The surface the binder covers is mostly strands, and it changes character from place to place. One stretch is crowded with arginines, another offers small residues such as serine, alanine and cysteine, and a third exposes tryptophan, phenylalanine and valine. It belongs to a DUF995 domain-containing protein from Caulobacteraceae, and the sequence used here may be one domain of it.

Target sequence: MLPMIFALALSAAPAPQSNAMGGDWVVDLSAKESEPYFKGMSLVLEADGRVTGSFYDSAIEAGRWREARGRTCVSFRTSEGKGPYHTSACLKGGAVEGQTWAEHRNFVFVWNARRATPADRAAPWW

The binder is a 63-residue miniprotein with three helices.

Starting binder: MRKLTAEELREAVKSYRSLYPYGREYAEANGYEFDEDGPDAFFWAMSYIHWLIREEGVEPFDR

In silico complex, binder last:
């Protein structure tokens, strides 16, 4: 079958960042300014409404995105082995407003993210 | 759209499907149809939570 032209399968690797919410973000999970706690988030927003990538060293599952109320918003699930973490977030003014909930622990982390720099991507916590 | 209290939100987040009625209202307010069996049901439930926390100022936990 010569027309295995699911070059679509290749769309993930060099996917252009045509959506402003795509790319690499630094998620600030700090409880206090004196105790910095950062984690990386990488988002690929696919044309069909899927979101792939990673957050907190975990692969994104069930990722979706849509435009709502004039903003780009995503939702997705990640897992650390024990139970799901659910995230929702929206782009606002070049930053991301997000929250992550651990359904099995009845707890919600509220966080903000900024665009990652090359220095951020070189950090040990990336 | 209905505004849950912080206590109601803490109870609802024990199962995201408890949020589907609110996700439906939120989706419809944004001009989308809600299909509880569709790929966006989770997105709309989560987007309701985002609105509640970020726009309505509900703090899900006190500590």
């Amino acid at each position: 079958m010569l027309p295995m032209i699911f070059a679509l399968a290749l769309s993930a690797a060099p996917a252009p960042q045509s959506n402003a919410m795509g790319g690499d973000w630094v998620v600030d999970l700090s409880a206090k300014e004196s105790e910095p706690y950062f984690k990386g988030m990488s988002l690929v927003l696919e044309a069909d409404g899927r979101v792939t990538g990673s957050f907190y060293d975990s692969a994104i599952e069930a990722g979706r995105w849509r435009e709502a109320r004039g903003r780009t918003c995503v939702s997705f699930r990640t897992s650390e082995g024990k139970g799901p973490y659910h995230t929702s977030a929206c782009l606002k003014g070049g930053a991301v407003e997000g929250q992550t909930w651990a359904e099995h622990r009845n707890f919600v982390f509220v966080w903000n993210a900024r665009r990652a720099t090359p220095a951020d991507r070189a950090a040990p916590w990336w | 759209m209905r505004k849950l209290t912080a206590e109601e939100l803490r109870e609802a987040v024990k199962s995201y499907r408890s949020l589907y009625p609110y996700g439906r209202e939120y989706a419809e307010a944004n001009g989308y149809e809600f299909d509880e069996d569709g790929p966006d049901a989770f997105f709309w439930a989560m987007s309701y939570i985002h609105w509640l926390i970020r726009e309505e100022g509900v703090e899900p936990f006190d500590r």

Structures and outcomes alike are computed from modelled interfaces; no experiment has tested them.

In the starting model, the binder's third helix does much of the work. Its Phe43 lies against target residues Arg64, Trp65, Arg66, Cys73, Val74 and Ser75, while Asp40 forms salt bridges with Arg64 and Arg66. Further along, Met46, His50, Ile53 and Arg54 cover the region from Ser88 to Val110. Helix 1 and the start of helix 2 meet the target's Trp101, and the C-terminal loop places Phe61 against Asn106, Phe107 and Val108.

Each trial makes two swaps at once in the incumbent, the best design so far, so an outcome belongs to the pair unless another trial separates them.

What happens if Arg10Glu, in helix 1, is combined with Pro39Glu, in the loop before helix 3? The pair is predicted to be harmful, by a wide margin, and the incumbent stays. Pro39 rests on the target's Arg64; Glu39 keeps that contact and adds salt bridges with Arg50 and Arg64. Arg10 only grazes Asn106, and Glu10 reaches nothing lasting. Elsewhere, the binder's Asn30 loses its hydrogen bond to the backbone of Arg69, and Asp40 no longer packs against Arg66. The new salt bridges evidently don't make up for the rest, though the contacts alone don't show why the loss is so large.

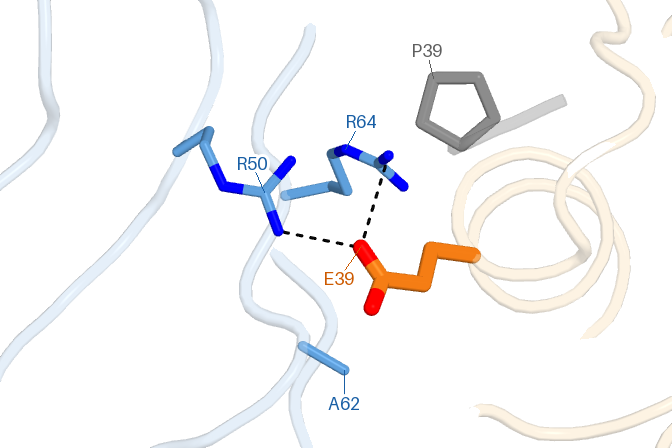
Pro39Glu in close-up, with the old side chain gray, the new one orange and target residues Arg50, Ala62 and Arg64 blue. In every panel, a dashed line is a polar contact in that particular model; only those that persist from model to model count as bonds in the text.

Can the binder take Ser15Asn, in the loop after helix 1, together with Ile53Ala, in helix 3? No: this is a large predicted loss, and the incumbent is kept. Ile53 packs on the target's Gln99 and Val110, whereas Ala53 has no lasting contact, probably because its side chain is too small. Position 15 merely trades a light touch on Glu103 for one on Asn106. The whole pose shifts: Arg17 gains a salt bridge with Glu103, but Val13 leaves Trp101 and Tyr26 leaves Arg69.

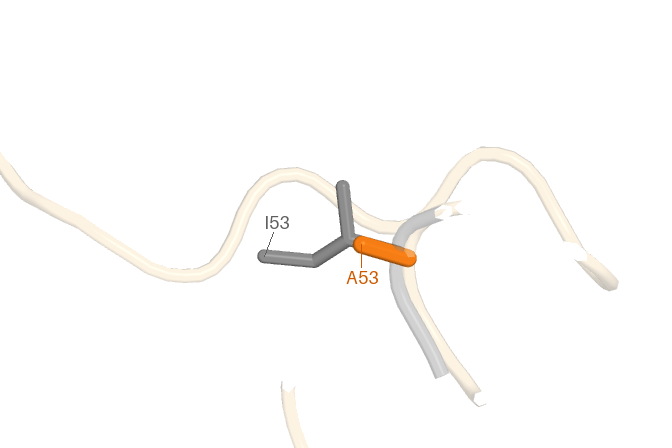
Ile53Ala, with the old binder laid onto the new pose; no target residue is close enough to be drawn.

Does it pay to reverse a charge in helix 1 with Lys14Glu while replacing a charge in helix 3 with Glu55Phe? The double swap underperforms in silico by a wide margin, so the incumbent stands. Lys14 lies against Asn106, and Glu55 forms a salt bridge with the target's Arg69. The variant has no trustworthy placement, so its new contacts can't be read. Phenylalanine has no charge with which to replace that salt bridge, which may contribute.

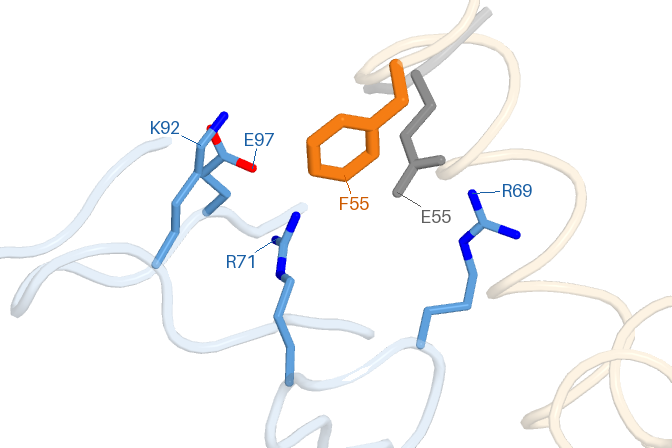
Glu55Phe, with the variant laid onto the earlier design's pose, near target residues Arg69, Arg71, Lys92 and Glu97.

Would larger aromatic side chains help, with Ser15Tyr in the loop and Phe43Trp in helix 3? They are predicted to be very harmful, and the incumbent remains. Phe43 sits among six target residues, from Arg64 to Ser75, while Ser15 scarcely meets Glu103. The model finds no dependable pose for the pair. Tryptophan's extra bulk may not fit where phenylalanine does, but Tyr15 could share the blame.

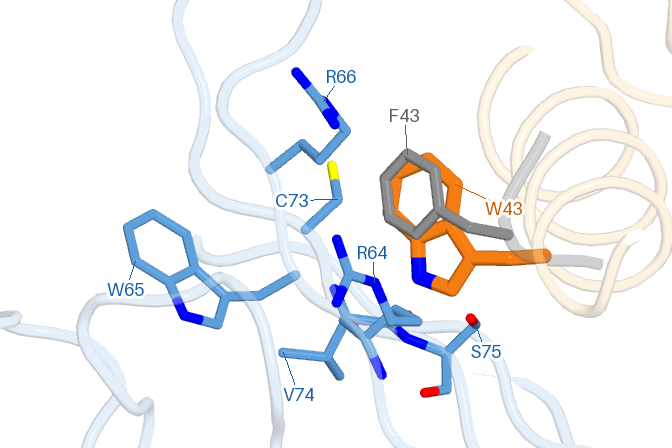
Phe43Trp, with the variant laid onto the earlier design's pose, near target residues Arg64, Trp65, Arg66, Cys73, Val74 and Ser75.

How does the binder respond to Leu19Ala, in helix 2, with Asp40Glu, in helix 3? Badly: the predicted loss is large, and the incumbent holds. Leu19 packs on the target's Trp101, and alanine offers much less surface for that. Asp40 bridges Arg64 and Arg66; glutamate keeps the charge but is longer. Because the new complex isn't placed with confidence, the two effects can't be told apart.

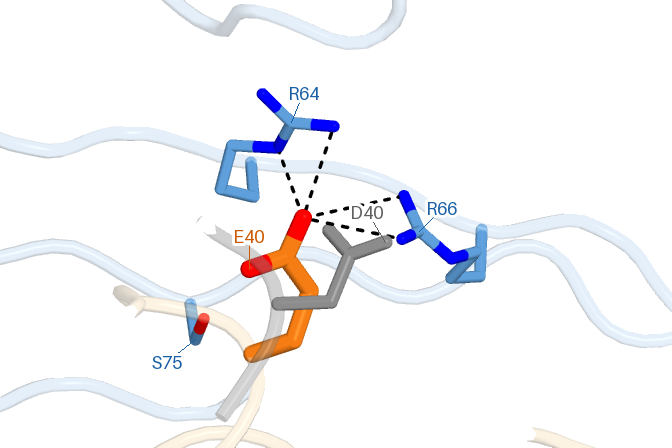
Asp40Glu beside target residues Arg64, Arg66 and Ser75.

What if Arg10Gln removes a charge from helix 1 while Phe43Tyr adds a hydroxyl in helix 3? This is another large predicted loss, and the incumbent is unchanged. Arg10 hardly meets the target, so Phe43, with its wide set of contacts, is the likelier source of trouble. Its new hydroxyl may sit poorly there, but the variant's pose is too uncertain to confirm it.

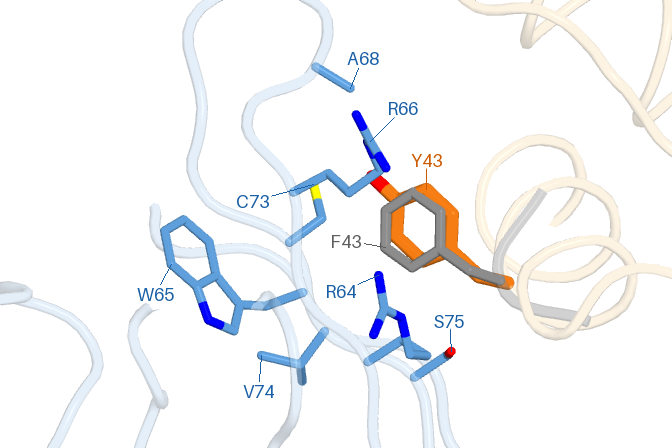
Phe43Tyr, with the variant laid onto the earlier design's pose, near target residues Arg64, Trp65, Arg66, Ala68, Cys73, Val74 and Ser75.

Can helix 1 and the C-terminal loop be trimmed together, with Lys14Ala and Phe61Ile? The trimmed design underperforms in silico by a wide margin, leaving the incumbent in place. Both original side chains touch the target's Asn106, and Phe61 also covers Phe107 and Val108. Isoleucine is greasy but lacks the aromatic ring, and alanine is shorter than lysine. Either change could weaken this edge; the variant's unreliable pose leaves the question open.

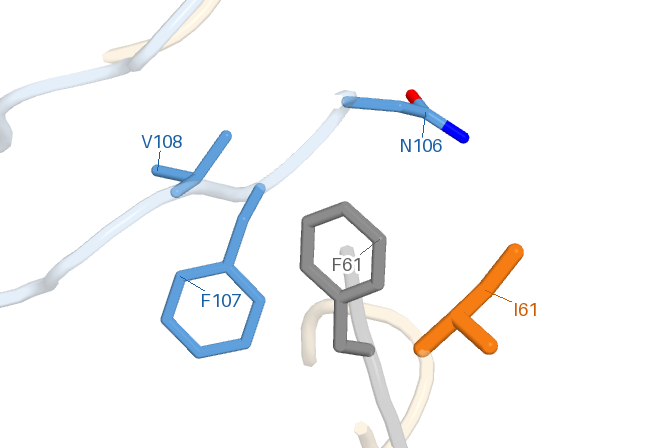
Phe61Ile, with the variant laid onto the earlier design's pose, near target residues Asn106, Phe107 and Val108.

Does Phe43Tyr fare differently when its partner is Glu55Gln, also in helix 3? It is still predicted to be harmful, plainly though less severely, and the incumbent stays. The binder now adopts a different pose. Tyr43 packs on Gln99, and its backbone hydrogen-bonds to Ser88 and Gln99, far from Phe43's original set of partners. Gln55 has no lasting contact where Glu55 had a salt bridge with Arg69, which fits the loss of its charge.

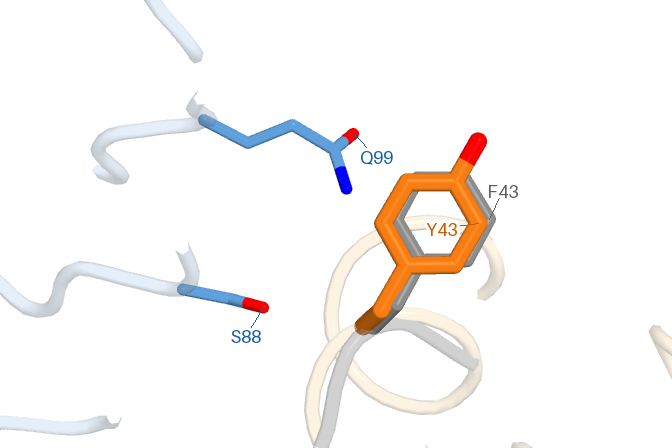
Phe43Tyr, with the old binder laid onto the new pose, near target residues Ser88 and Gln99.

Could two neighbors in helix 3 both become smaller, through Phe43Val and Trp44Phe? The predicted loss is large, and the incumbent survives. Phe43 covers the stretch from Arg64 to Ser75, while Trp44 packs on Arg66 and Ala68. Both replacements stay nonpolar but offer less surface, a plausible reason for the loss. No confident placement emerges to show what contact remains.

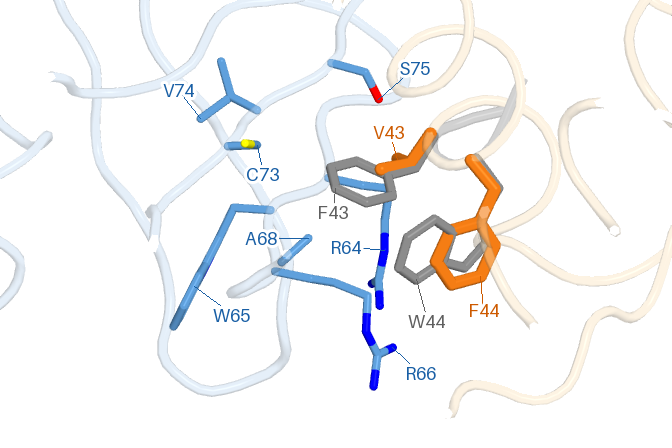
Phe43Val and Trp44Phe, with the variant laid onto the earlier design's pose, near target residues Arg64, Trp65, Arg66, Ala68, Cys73, Val74 and Ser75.

What do Phe42Met, at the start of helix 3, and Asp62Asn, near the C-terminus, do together? They are predicted to be helpful, and the variant becomes the new incumbent. Phe42 packs on the target's Ser75 and His86; Met42 keeps only His86. Asp62 has no lasting contact, while Asn62 just reaches Phe107. Asp40 also stops packing on Arg66, though its salt bridges remain. The contact list doesn't explain the gain, and the credit can't be divided.

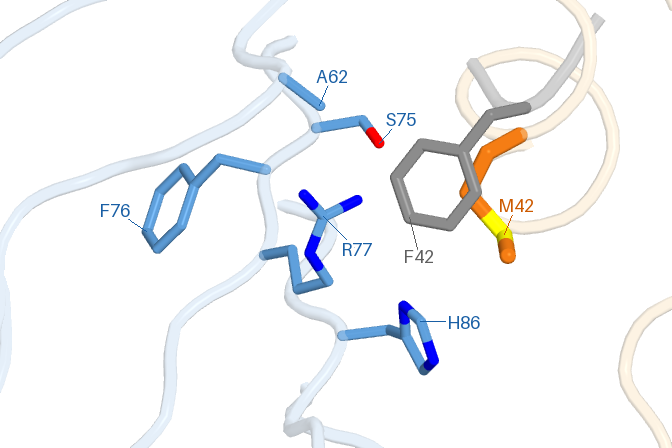
Phe42Met near target residues Ala62, Ser75, Phe76, Arg77 and His86.

With those swaps carried forward, is there room for more grease through Lys14Met in helix 1 and Ser47Ile in helix 3? The pair is predicted to be harmful, and the incumbent keeps its place. Ile47 does find the target's Cys73, where Ser47 only brushed Ser88, and Pro60 gains contact with Val110. Met14, however, holds Asn106 more loosely than Lys14 did. Nonpolar side chains may suit position 14 poorly, but the gains elsewhere leave the result only partly explained.

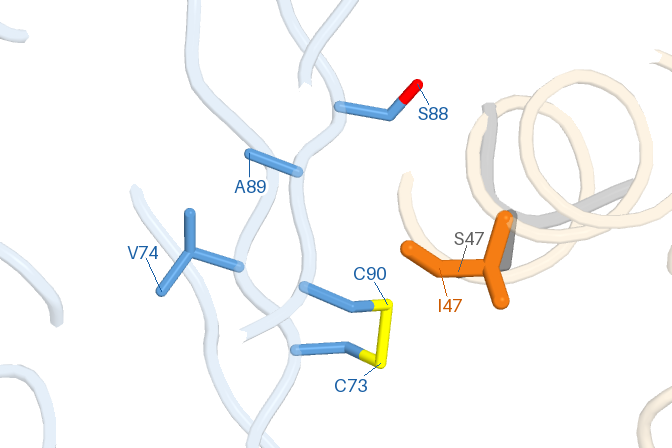
Ser47Ile near target residues Cys73, Val74, Ser88, Ala89 and Cys90.

Can size be moved along helix 3, with Phe43Val giving it up and Met46Phe adding it? The exchange underperforms in silico by a wide margin, and the incumbent stands. Met46 packs on His86, Thr87, Ser88 and Trp101, and its backbone hydrogen-bonds to Ser88. The rigid ring of phenylalanine may fit this varied group less well than flexible methionine, but valine at 43 is a second suspect, and the pose can't be trusted.

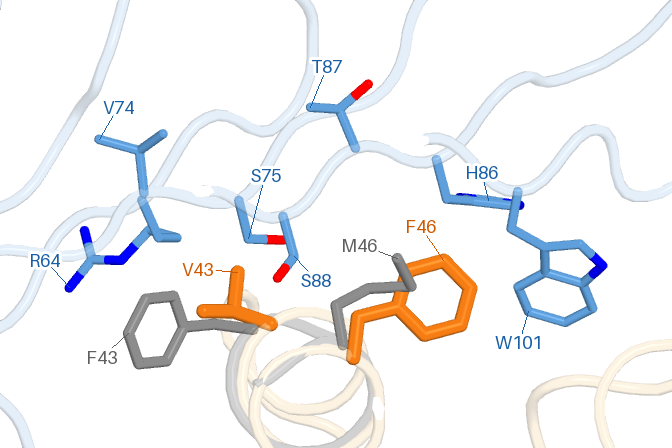
Phe43Val and Met46Phe, with the variant laid onto the earlier design's pose, near target residues Arg64, Val74, Ser75, His86, Thr87, Ser88 and Trp101.

What follows when helix 3 loses a charge at Asp40Phe and gains one at Met46Arg? A large predicted loss follows, with no change of incumbent. Phe40 can't form the salt bridges that Asp40 makes with the target's Arg64 and Arg66. Arg46 puts a charge where methionine made mainly nonpolar contact. Either could do harm, and the model offers no reliable pose to rank them.

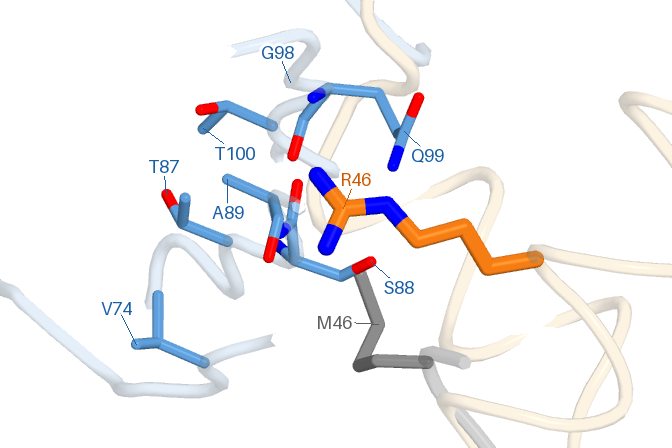
Met46Arg, with the variant laid onto the earlier design's pose, near target residues Val74, Thr87, Ser88, Ala89, Gly98, Gln99 and Thr100.

Further down helix 3, how does the design take His50Tyr with Arg54Ser? It is predicted to be harmful, though not drastically so, and the incumbent remains. Tyr50 does fairly well, with hydrogen bonds to Arg71 and Glu97 and packing on Cys90, Glu97 and Gln99. Ser54 keeps only a hydrogen bond to Gln99, whereas Arg54 also packs on Glu97 and hydrogen-bonds to Asn112 and the backbones of Gly98 and Trp111. Serine is probably too short to span that area.

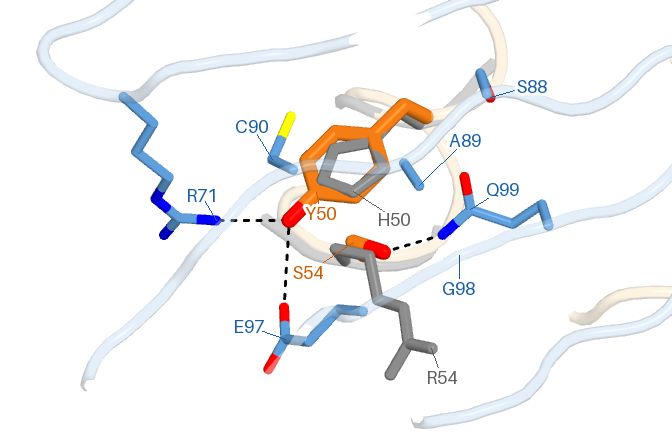
His50Tyr and Arg54Ser near target residues Arg71, Ser88, Ala89, Cys90, Glu97, Gly98 and Gln99.

Would a longer, charged side chain at His50Arg work alongside Leu19Ile in helix 2? The predicted loss is large, and the incumbent is retained. Arg50 makes many contacts of its own, including hydrogen bonds to Asn112 and the backbones of Gly98 and Trp111. Yet the pose shifts: Ile19 no longer holds the target's Trp101, Tyr26 and Asn30 lose Arg69, and Tyr32 loses its hydrogen bond to Glu67's backbone. New contacts at one position seem to come at the expense of the other side of the interface.

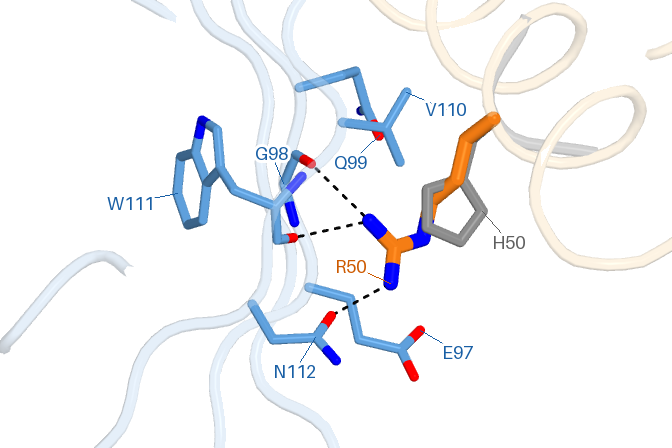
His50Arg, with the old binder laid onto the new pose, near target residues Glu97, Gly98, Gln99, Val110, Trp111 and Asn112.

What comes of Val13Met in helix 1 and Ile49Thr in helix 3? Together they give a predicted gain, and the variant becomes the incumbent. Val13 packs on the target's Trp101 and hydrogen-bonds to it through its backbone. Met13 gives up that hydrogen bond but packs on both Trp101 and Val108, perhaps because it is longer. Position 49 only skims Gln99 before and after. Lys14 loses Asn106 along the way, so that contact isn't indispensable.

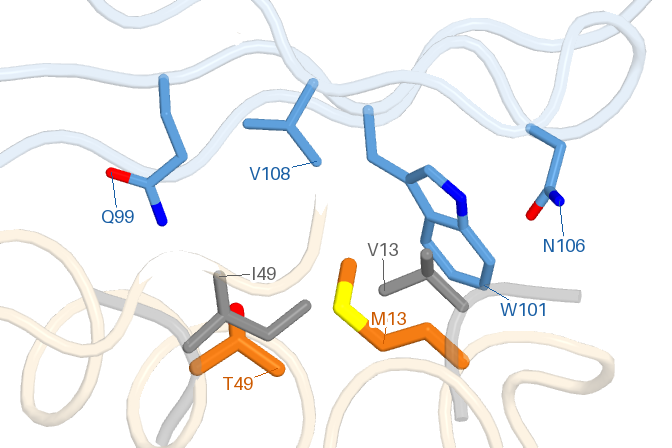
Val13Met and Ile49Thr near target residues Gln99, Trp101, Asn106 and Val108.

If methionine serves at position 13, does it also serve at 43, with Phe43Met joined by Asn30His in helix 2? This pair is predicted to be very harmful, and the incumbent is untouched. Asn30 packs on Ala68 and hydrogen-bonds to the backbone of Arg69, while Phe43 keeps its broad contact from Arg64 to Ser75. Methionine is nonpolar but not aromatic, which may matter here. Histidine may be at fault too, and the pose is unresolved.

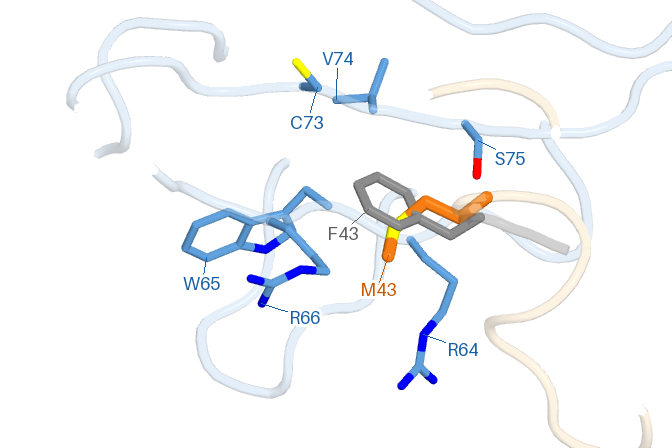
Phe43Met near target residues Arg64, Trp65, Arg66, Cys73, Val74 and Ser75.

Can Arg54Phe, late in helix 3, replace a charge with an aromatic ring while Glu36Pro changes the loop before that helix? The combination outperforms the incumbent in silico and takes its place. Arg54's hydrogen bonds to Asn112 and the backbones of Gly98 and Trp111 disappear. Phe54 instead packs on Glu97, Gly98, Gln99 and Val110, so broad contact may make up for lost polar bonds. His50 also gains a hydrogen bond to Glu97's backbone. Position 36 touches nothing either way, so any contribution from proline can't be seen in the contacts.

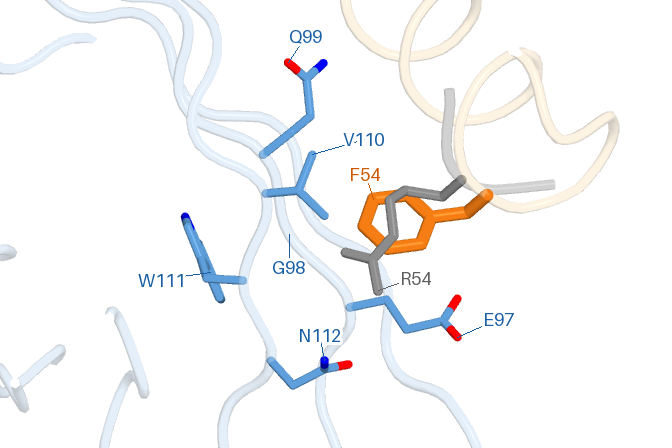
Arg54Phe near target residues Glu97, Gly98, Gln99, Val110, Trp111 and Asn112.

Is there anything to gain from Tyr26Lys in helix 2 with Ile53Met in helix 3? The answer is a plain predicted loss, and the incumbent stays. Tyr26 packs on the target's Arg69; Lys26 brings a second positive charge close to it, which should be unfavorable. Met53 keeps Gln99 and adds Val108, so its local contacts look sound. Leu19 regains Trp101, but Tyr32, Met46 and His50 each lose a hydrogen bond to the target.

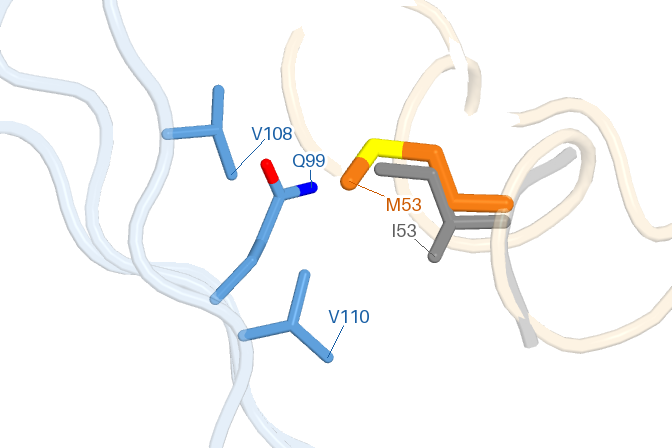
Ile53Met near target residues Gln99, Val108 and Val110.

The overall best is therefore the design that gained Pro36 and Phe54. It carries Val13Met, Glu36Pro, Phe42Met, Ile49Thr, Arg54Phe and Asp62Asn, and is predicted to outperform the starting binder by a wide margin.

Final binder: MRKLTAEELREAMKSYRSLYPYGREYAEANGYEFDPDGPDAMFWAMSYTHWLIFEEGVEPFNR

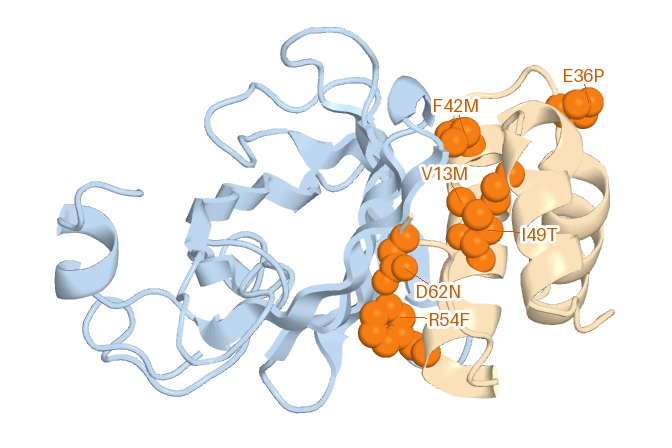
The whole final complex, with the target pale blue, the binder pale orange and the side chains that differ from the start shown as orange spheres.

What, then, does this target want from a binder? The predictions favor phenylalanine at position 43, against the stretch from Arg64 to Ser75: tryptophan, tyrosine, valine and methionine all lose there, although always with a partner swap. Beside it, they favor a negative charge facing the target's arginines. Asp40 bridges Arg64 and Arg66, and neither glutamate nor phenylalanine replaces it successfully. Glu55 pairs with Arg69 and, in the final model, Arg71; phenylalanine and glutamine both accompany losses. Extra positive charge near Arg69 is best avoided, as Tyr26Lys suggests.

Around Trp101 and Val108, the predictions favor nonpolar side chains with some reach: Met13 in helix 1 and Met46 in helix 3, with Phe61 covering Asn106 to Val108. Near Glu97 to Val110, Phe54 does better than Arg54 in its trial, while Ser54 appears in a losing pair. Ile53 is worth keeping, since both alanine and methionine come with losses, and so is His50, since tyrosine and arginine do too.

Two cautions remain. New contacts don't guarantee a gain, as Pro39Glu and His50Arg show, because others can be lost across the interface. And since every trial pairs two swaps, these lessons are strongest where several replacements at one position fail alike, and most tentative where a position was tried only once.